The target was a DUF5655 domain-containing protein, with the sequence: MPPVWICPDCGRTFNRANVRHSCGTGDRAAMLANKPANLVALYEELERTAKAYGDIEIVAKDRYALFRTTRIFADVVFMKDVLRLALQLDRVVEHPLFFKTVQDPRGRVQQVAKLHDLAELRAIEPYLRQAHRYATT

The starting nanobody, numbered sequentially along its chain, was: QWQLVESGGGLVQAGGSLRLSCTASGFTKRPSLTGWYRQTAGNEREWVAFIDNDGHASYADSVKGRFTISRDNAKNTVYLQMNSLKPEDTAVYYCAAYVRRGGKKNIYWGQGTPVTVSS

Here is the predicted structure of the unmutated complex.
Amino acid sequence: MPPVWICPDCGRTFNRANVRHSCGTGDRAAMLANKPANLVALYEELERTAKAYGDIEIVAKDRYALFRTTRIFADVVFMKDVLRLALQLDRVVEHPLFFKTVQDPRGRVQQVAKLHDLAELRAIEPYLRQAHRYATT
Amino acid sequence: QWQLVESGGGLVQAGGSLRLSCTASGFTKRPSLTGWYRQTAGNEREWVAFIDNDGHASYADSVKGRFTISRDNAKNTVYLQMNSLKPEDTAVYYCAAYVRRGGKKNIYWGQGTPVTVSS
């Protein structure tokens, strides 16, 4: 039987020791450690807002986080001086903070915004709630 | 061109109320996110409140429960009802409209309306 190896760094399980993989793609602390303080504060508020809607899973990578229930409803990318927030919705929303819309053949709509500060987060928050609702129903 | 005109500022005693108005003119399309900022001398403009086309209102923590933002689309006007005013609410209040033009987000500002709250 091949030995089970648990990577001491990321905790993933493999059937061979020292398998090359995308190790260190992280935990929340590693994602935040090298980001500007203002973007970390904004991300923490976004995270807290989303967690208040109910049980969610957040998968943290080096530069981005995925927010999900049974499906991904939001993804957040740390950019140079903004957070890029993509929301999975069931409709197109005309809003000045959304700069990009992606529709797929299944009728799902991705609305993408760049958030600079708390004011913009608060302005977009109703659509984050709608994305969470859409992903739970 | 876009023009935002504020009115309704003035001098009021602590505990009093004022209603600010922001009227938009010269537009081909109504701004879909409009709000208020305020500024004291030597400081950055501070966000106060937003309202969007879906009627969603949001507020800075410092004004929540005391200020109410609303919209009258027939008059192209956004209102800020300021109740239970405190001396720390003294500032120049600016209307701001977020508009996307040519794929770029732009913020348009009014000239400002001063509010003084005396103790």

All structures and changes in binding described here were predicted by computation, and none was measured.

The first mutant carried Y98R in CDR3 of the binder, and its predicted affinity was much lower than that of the starting design, its parent. The tyrosine had rested against target P96, L97 and E120, whereas the arginine mutant could not be placed reliably. A positive charge near E120 was apparently no replacement for a ring lying on the two nonpolar residues.

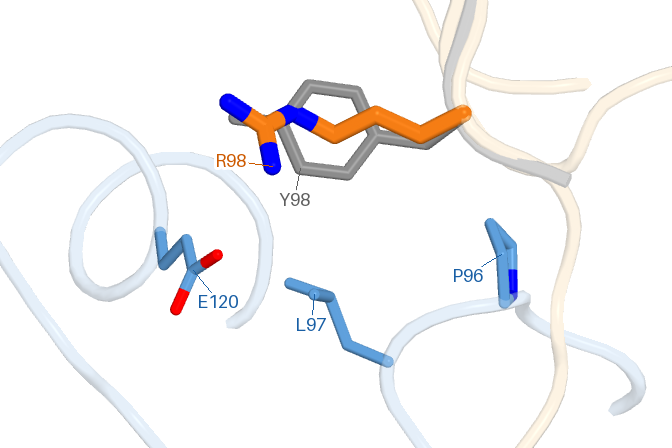
Y98R overlaid on the parent pose, with the old side chain gray, the new one orange and target P96, L97 and E120 blue. These views use one predicted model apiece and draw its polar contacts as dashes; the text counts only contacts that most of the models share.

Y98V also made the modelled interaction far weaker. No dependable binding geometry emerged, which suggested that hydrophobicity alone was insufficient: valine probably lacked the reach and flat surface with which tyrosine covered target P96 and L97.

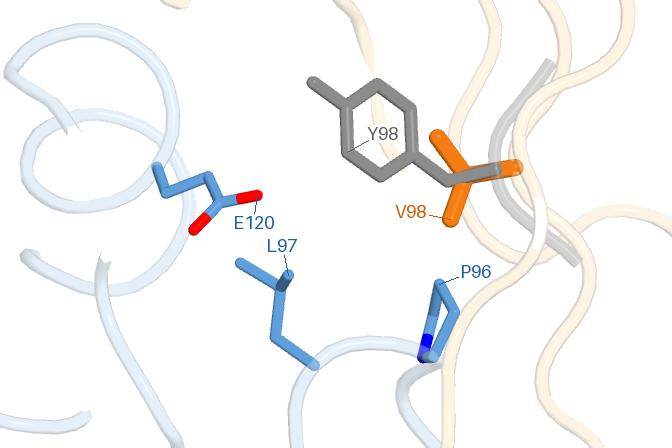
Y98V overlaid on the parent pose, beside target P96, L97 and E120.

In CDR2, D52Y sharply decreased predicted affinity. The aspartate had formed a hydrogen bond with target Y127, and the mutant's position on the target was uncertain. Exchanging a small carboxylate for a bulky ring probably disrupted that bond.

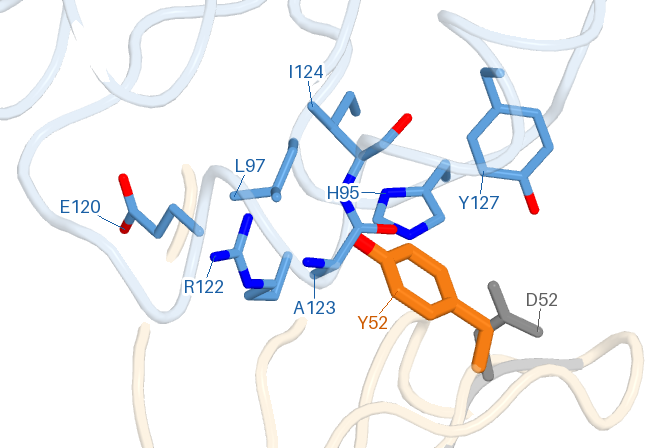
D52Y overlaid on the parent pose, with target residues including H95, A123 and Y127.

The CDR3 mutant K105Y was expected to be a much weaker binder. The lysine had made a hydrogen bond to target H116 and a salt bridge to E120. Tyrosine removed the charge and introduced a rigid ring, but without a trustworthy model of the complex, these effects could not be separated.

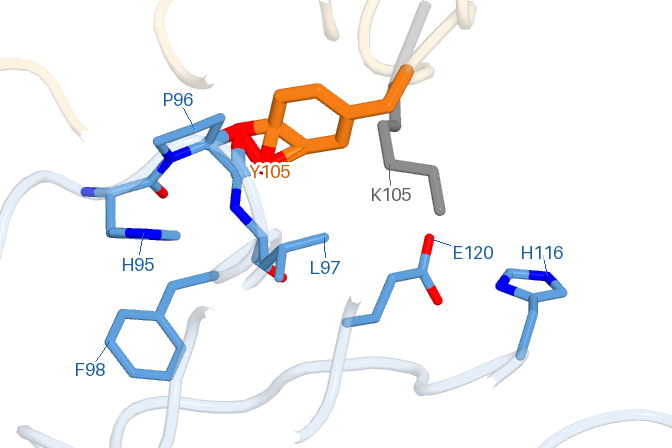
K105Y with target residues including P96, L97, H116 and E120.

With D52M, predicted affinity was far lower. Although methionine is flexible, it too left the binding mode unresolved, perhaps because it is a poor hydrogen-bond partner for the hydroxyl of target Y127.

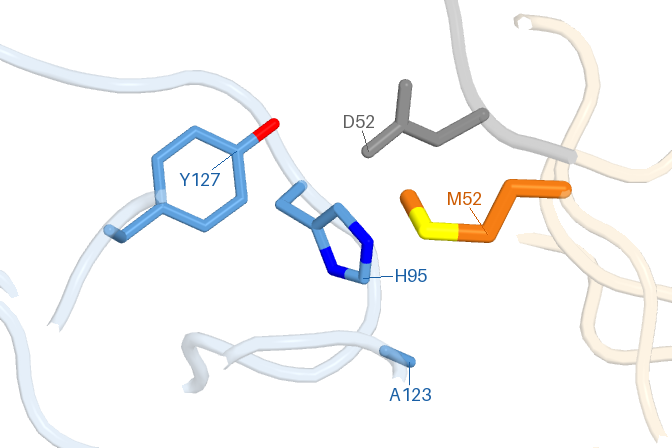
D52M beside target H95, A123 and Y127.

D52A was likewise expected to hurt severely. The mutant had no well-defined placement, and since alanine is too small to cause crowding, loss of the carboxylate that engaged target Y127 was the likelier common explanation.

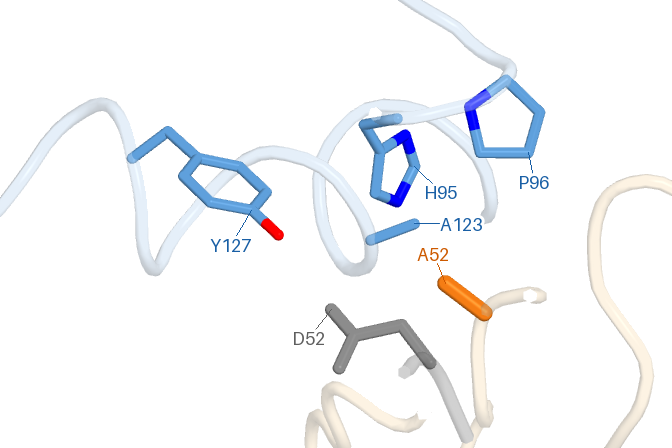
D52A with target H95, P96, A123 and Y127.

H56N, in CDR2, increased predicted affinity, and this mutant became the parent. Both histidine and asparagine lay against target P126, so the contacts did not account for the gain. The smaller amide may simply have fitted better beside the target helix.

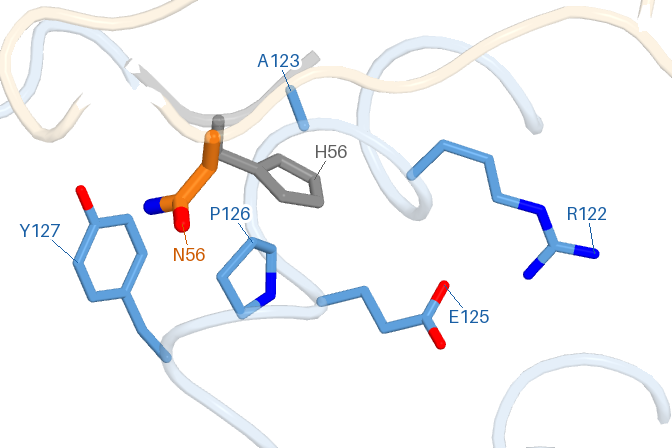
H56N with target residues including P126 and Y127.

At the same position, N56S made the modelled interaction much weaker than in the new parent. The complex could no longer be modelled with confidence. Serine may have been too short to preserve the contact with target P126, so smaller was not always better here.

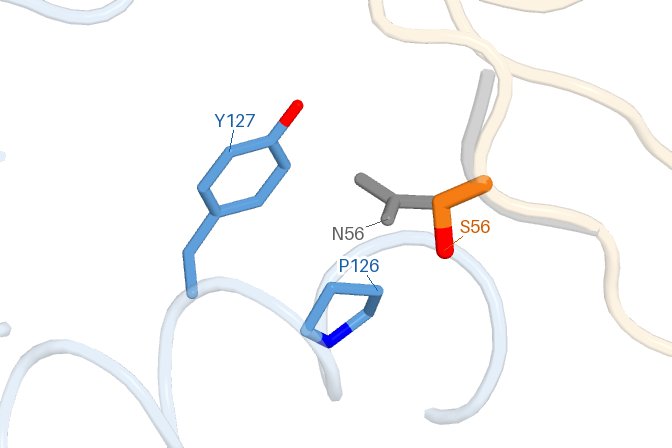
N56S overlaid on the parent pose, beside target P126 and Y127.

Nearby in CDR2, S58Q caused a large decrease in predicted affinity. The serine had sat against target R122, and no reliable arrangement was found with glutamine. The longer side chain plausibly needed more room than the target helix allowed.

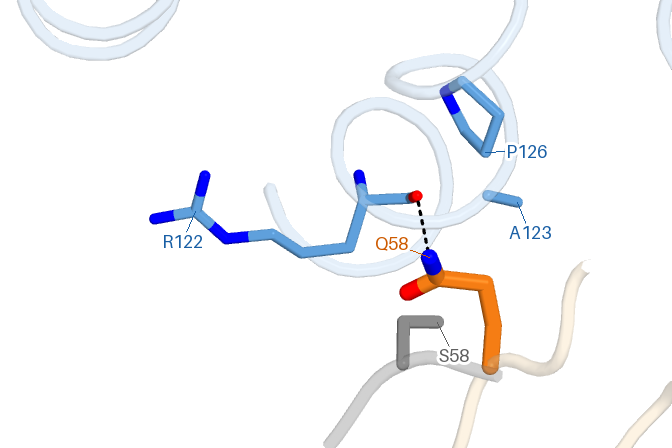
S58Q with target R122, A123 and P126.

K105M left predicted affinity essentially unchanged and was not retained. The salt bridge to target E120 gave way to methionine packing against target P96 and L97, while binder Y98 lost its contact with L97. New nonpolar contact seemed to offset these losses, implying that tyrosine's shape, more than its lack of charge, had been the problem at this position.

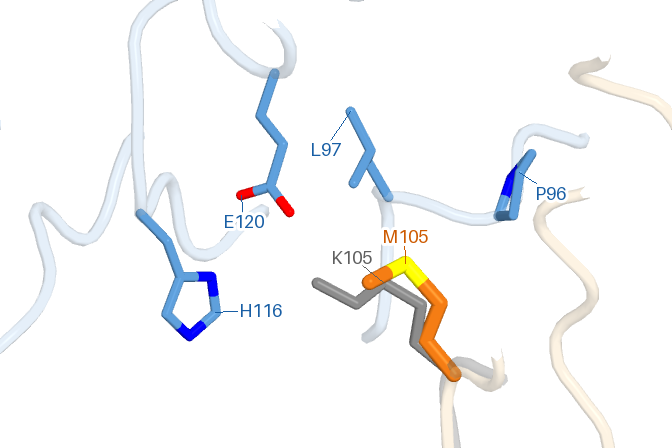
K105M with target P96, L97, H116 and E120.

The CDR2 substitution D54E gave higher predicted affinity and was carried forward with H56N. Glutamate kept the salt bridge to target R91 and lay against Y127, to which aspartate had been hydrogen bonded. Its extra methylene may have allowed a better approach to the arginine while offering some nonpolar surface to the ring.

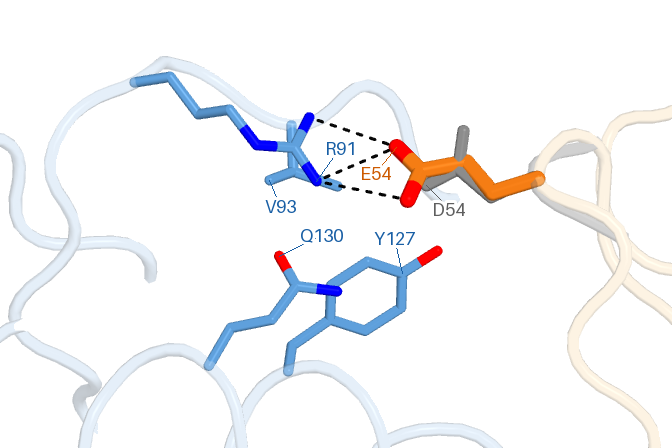
D54E with target R91, V93, Y127 and Q130.

R100W, in CDR3, greatly weakened the modelled interaction. The arginine had donated hydrogen bonds to the backbone of target P96 and F98 while packing against both residues and F99. Tryptophan kept only the packing with P96 and F99. Despite its nonpolar side chains, this patch appeared to need a long donor able to reach its backbone carbonyls.

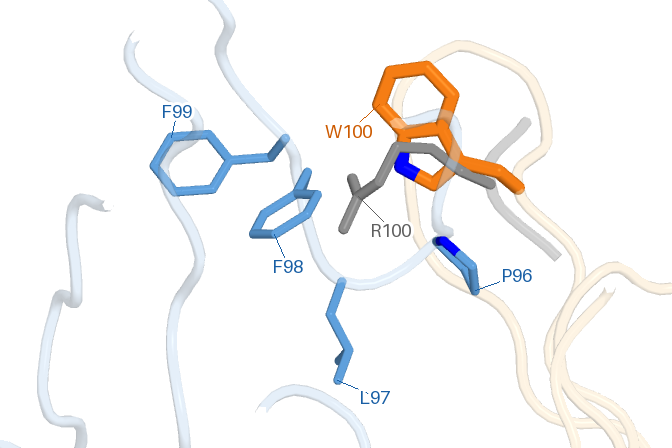
R100W with target P96, L97, F98 and F99.

N56P was expected to produce a far weaker binder. Proline still touched target P126, but binder L33 lost contact with target H95. Because proline restricts the backbone and lacks an amide hydrogen, it may have distorted CDR2; the contacts alone did not explain so large an effect.

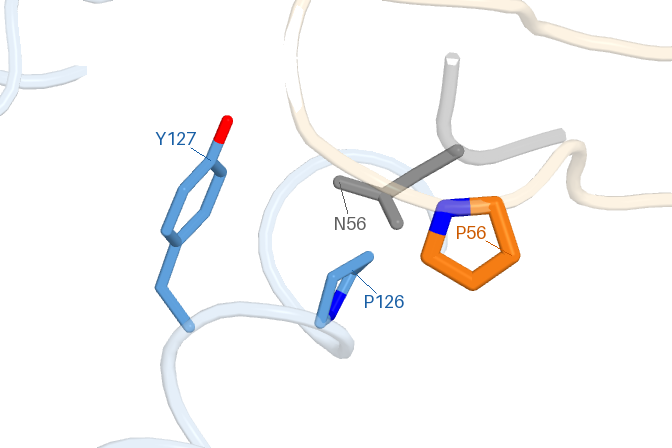
N56P beside target P126 and Y127.

K105M was tried again, now in the parent containing D54E, and predicted affinity stayed about the same. Methionine once more exchanged the salt bridge to target E120 for contact with P96 and L97, supporting the idea of an even trade. The parent kept its lysine.

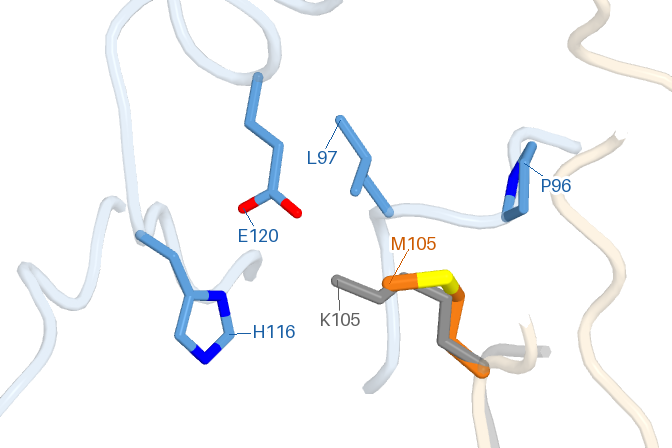
K105M beside target P96, L97, H116 and E120.

S58T made no appreciable difference to predicted affinity and was not adopted. Threonine maintained the contact with target R122, added a hydrogen bond to its backbone and reached P126, but binder L33 no longer met target H95. These changes may have cancelled out. The site seemed to have room for an added methyl group, though not for glutamine.

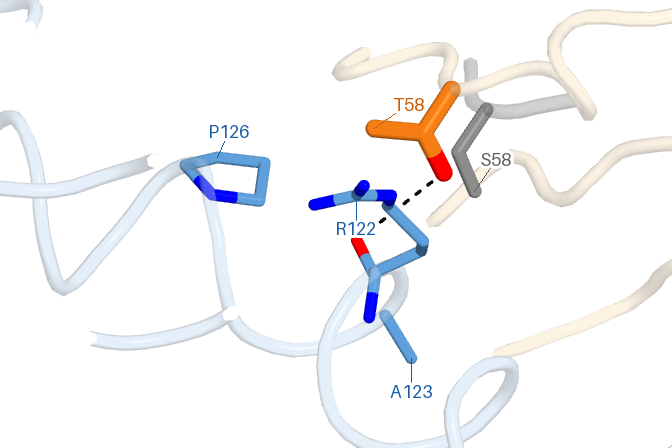
S58T with target R122, A123 and P126.

Predicted affinity decreased steeply with D52Q. Glutamine can form hydrogen bonds, yet replacing the aspartate that bonded to target Y127 again left the complex poorly defined. Polarity alone thus seemed inadequate, and the short length of aspartate, its charge or both probably mattered.

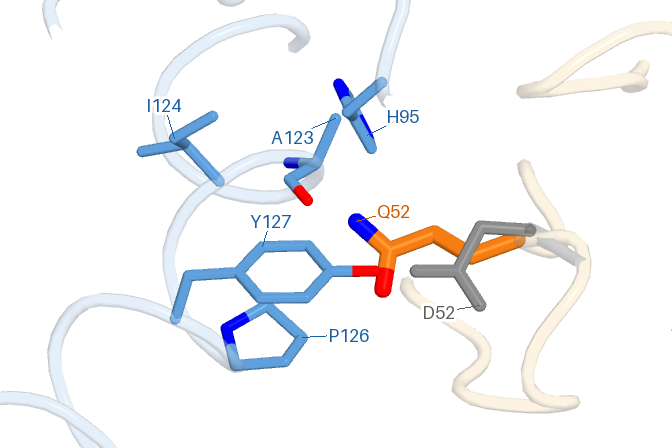
D52Q overlaid on the parent pose, with target residues including H95, A123 and Y127.

In CDR1, S32G made the modelled interaction stronger and was incorporated into the parent. Serine had only grazed target E94, H95 and P96, and glycine remained at the margin of the latter two, but binder D52 gained a contact with target H95. The benefit was probably indirect, with glycine's small size or backbone freedom letting neighbouring residues settle closer.

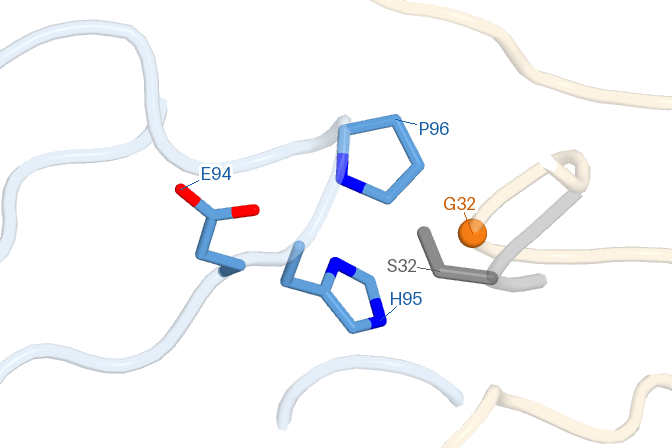
S32G with target E94, H95 and P96.

F50Y, in CDR2, lowered predicted affinity, so phenylalanine was kept. Either ring lay against target A119 and A123, but in the mutant, binder R100 no longer packed against target F98. The added hydroxyl may have been poorly suited to the nonpolar alanine surface, or may have shifted the binder.

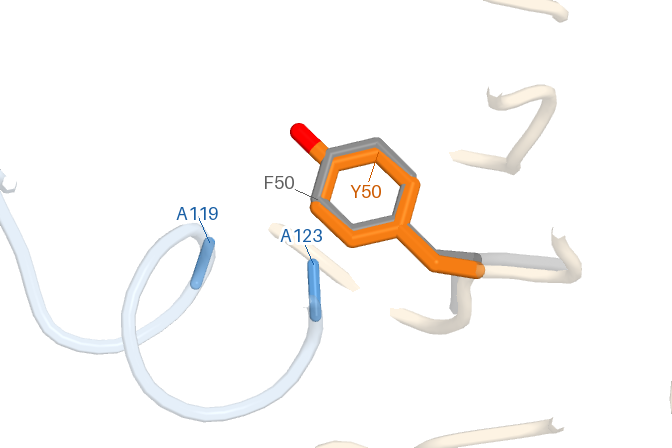
F50Y beside target A119 and A123.

The best design combined S32G, D54E and H56N. Its interface was modelled with confidence, and its predicted affinity was much higher than that of the starting nanobody. Its sequence was: QWQLVESGGGLVQAGGSLRLSCTASGFTKRPGLTGWYRQTAGNEREWVAFIDNEGNASYADSVKGRFTISRDNAKNTVYLQMNSLKPEDTAVYYCAAYVRRGGKKNIYWGQGTPVTVSS

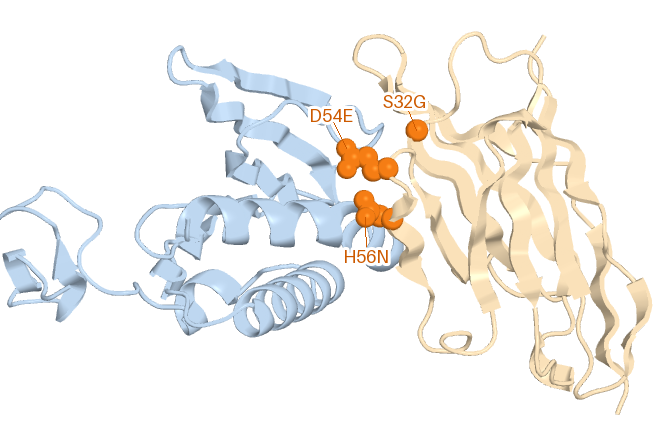
The final complex, with the target pale blue, the binder pale orange and the substitutions S32G, D54E and H56N as orange spheres.

Taken together, the predictions favored a binder that engaged both the target loop from R91 to F98 and the helix from A119 to Y127. Around target Y127, they called for particular polar side chains in CDR2. Binder D52 supplied a hydrogen bond and tolerated none of the replacements tried, E54 lay against the ring while pairing with target R91, and N56 contacted target P126 and, in the final model, also hydrogen bonded to Y127. Further along the helix, they favored phenylalanine at binder position 50 over target A119 and A123, and a small serine or threonine at position 58 beside target R122.

On the target loop, the preferred binder residues were the aromatic Y98 against P96, R100 for hydrogen bonds to the backbone, and glycine at position 32. Binder position 105 accepted a flexible chain, either lysine or methionine. Binder K29 paired with target E94, while binder L33 and W47 supplied packing, although none of the three was varied. The changes to avoid, according to the predictions, were removing the ring at 98 or the carboxylate at 52, placing a large aromatic residue at 100 or 105, and introducing serine or proline at 56, glutamine at 58 or a ring hydroxyl at 50.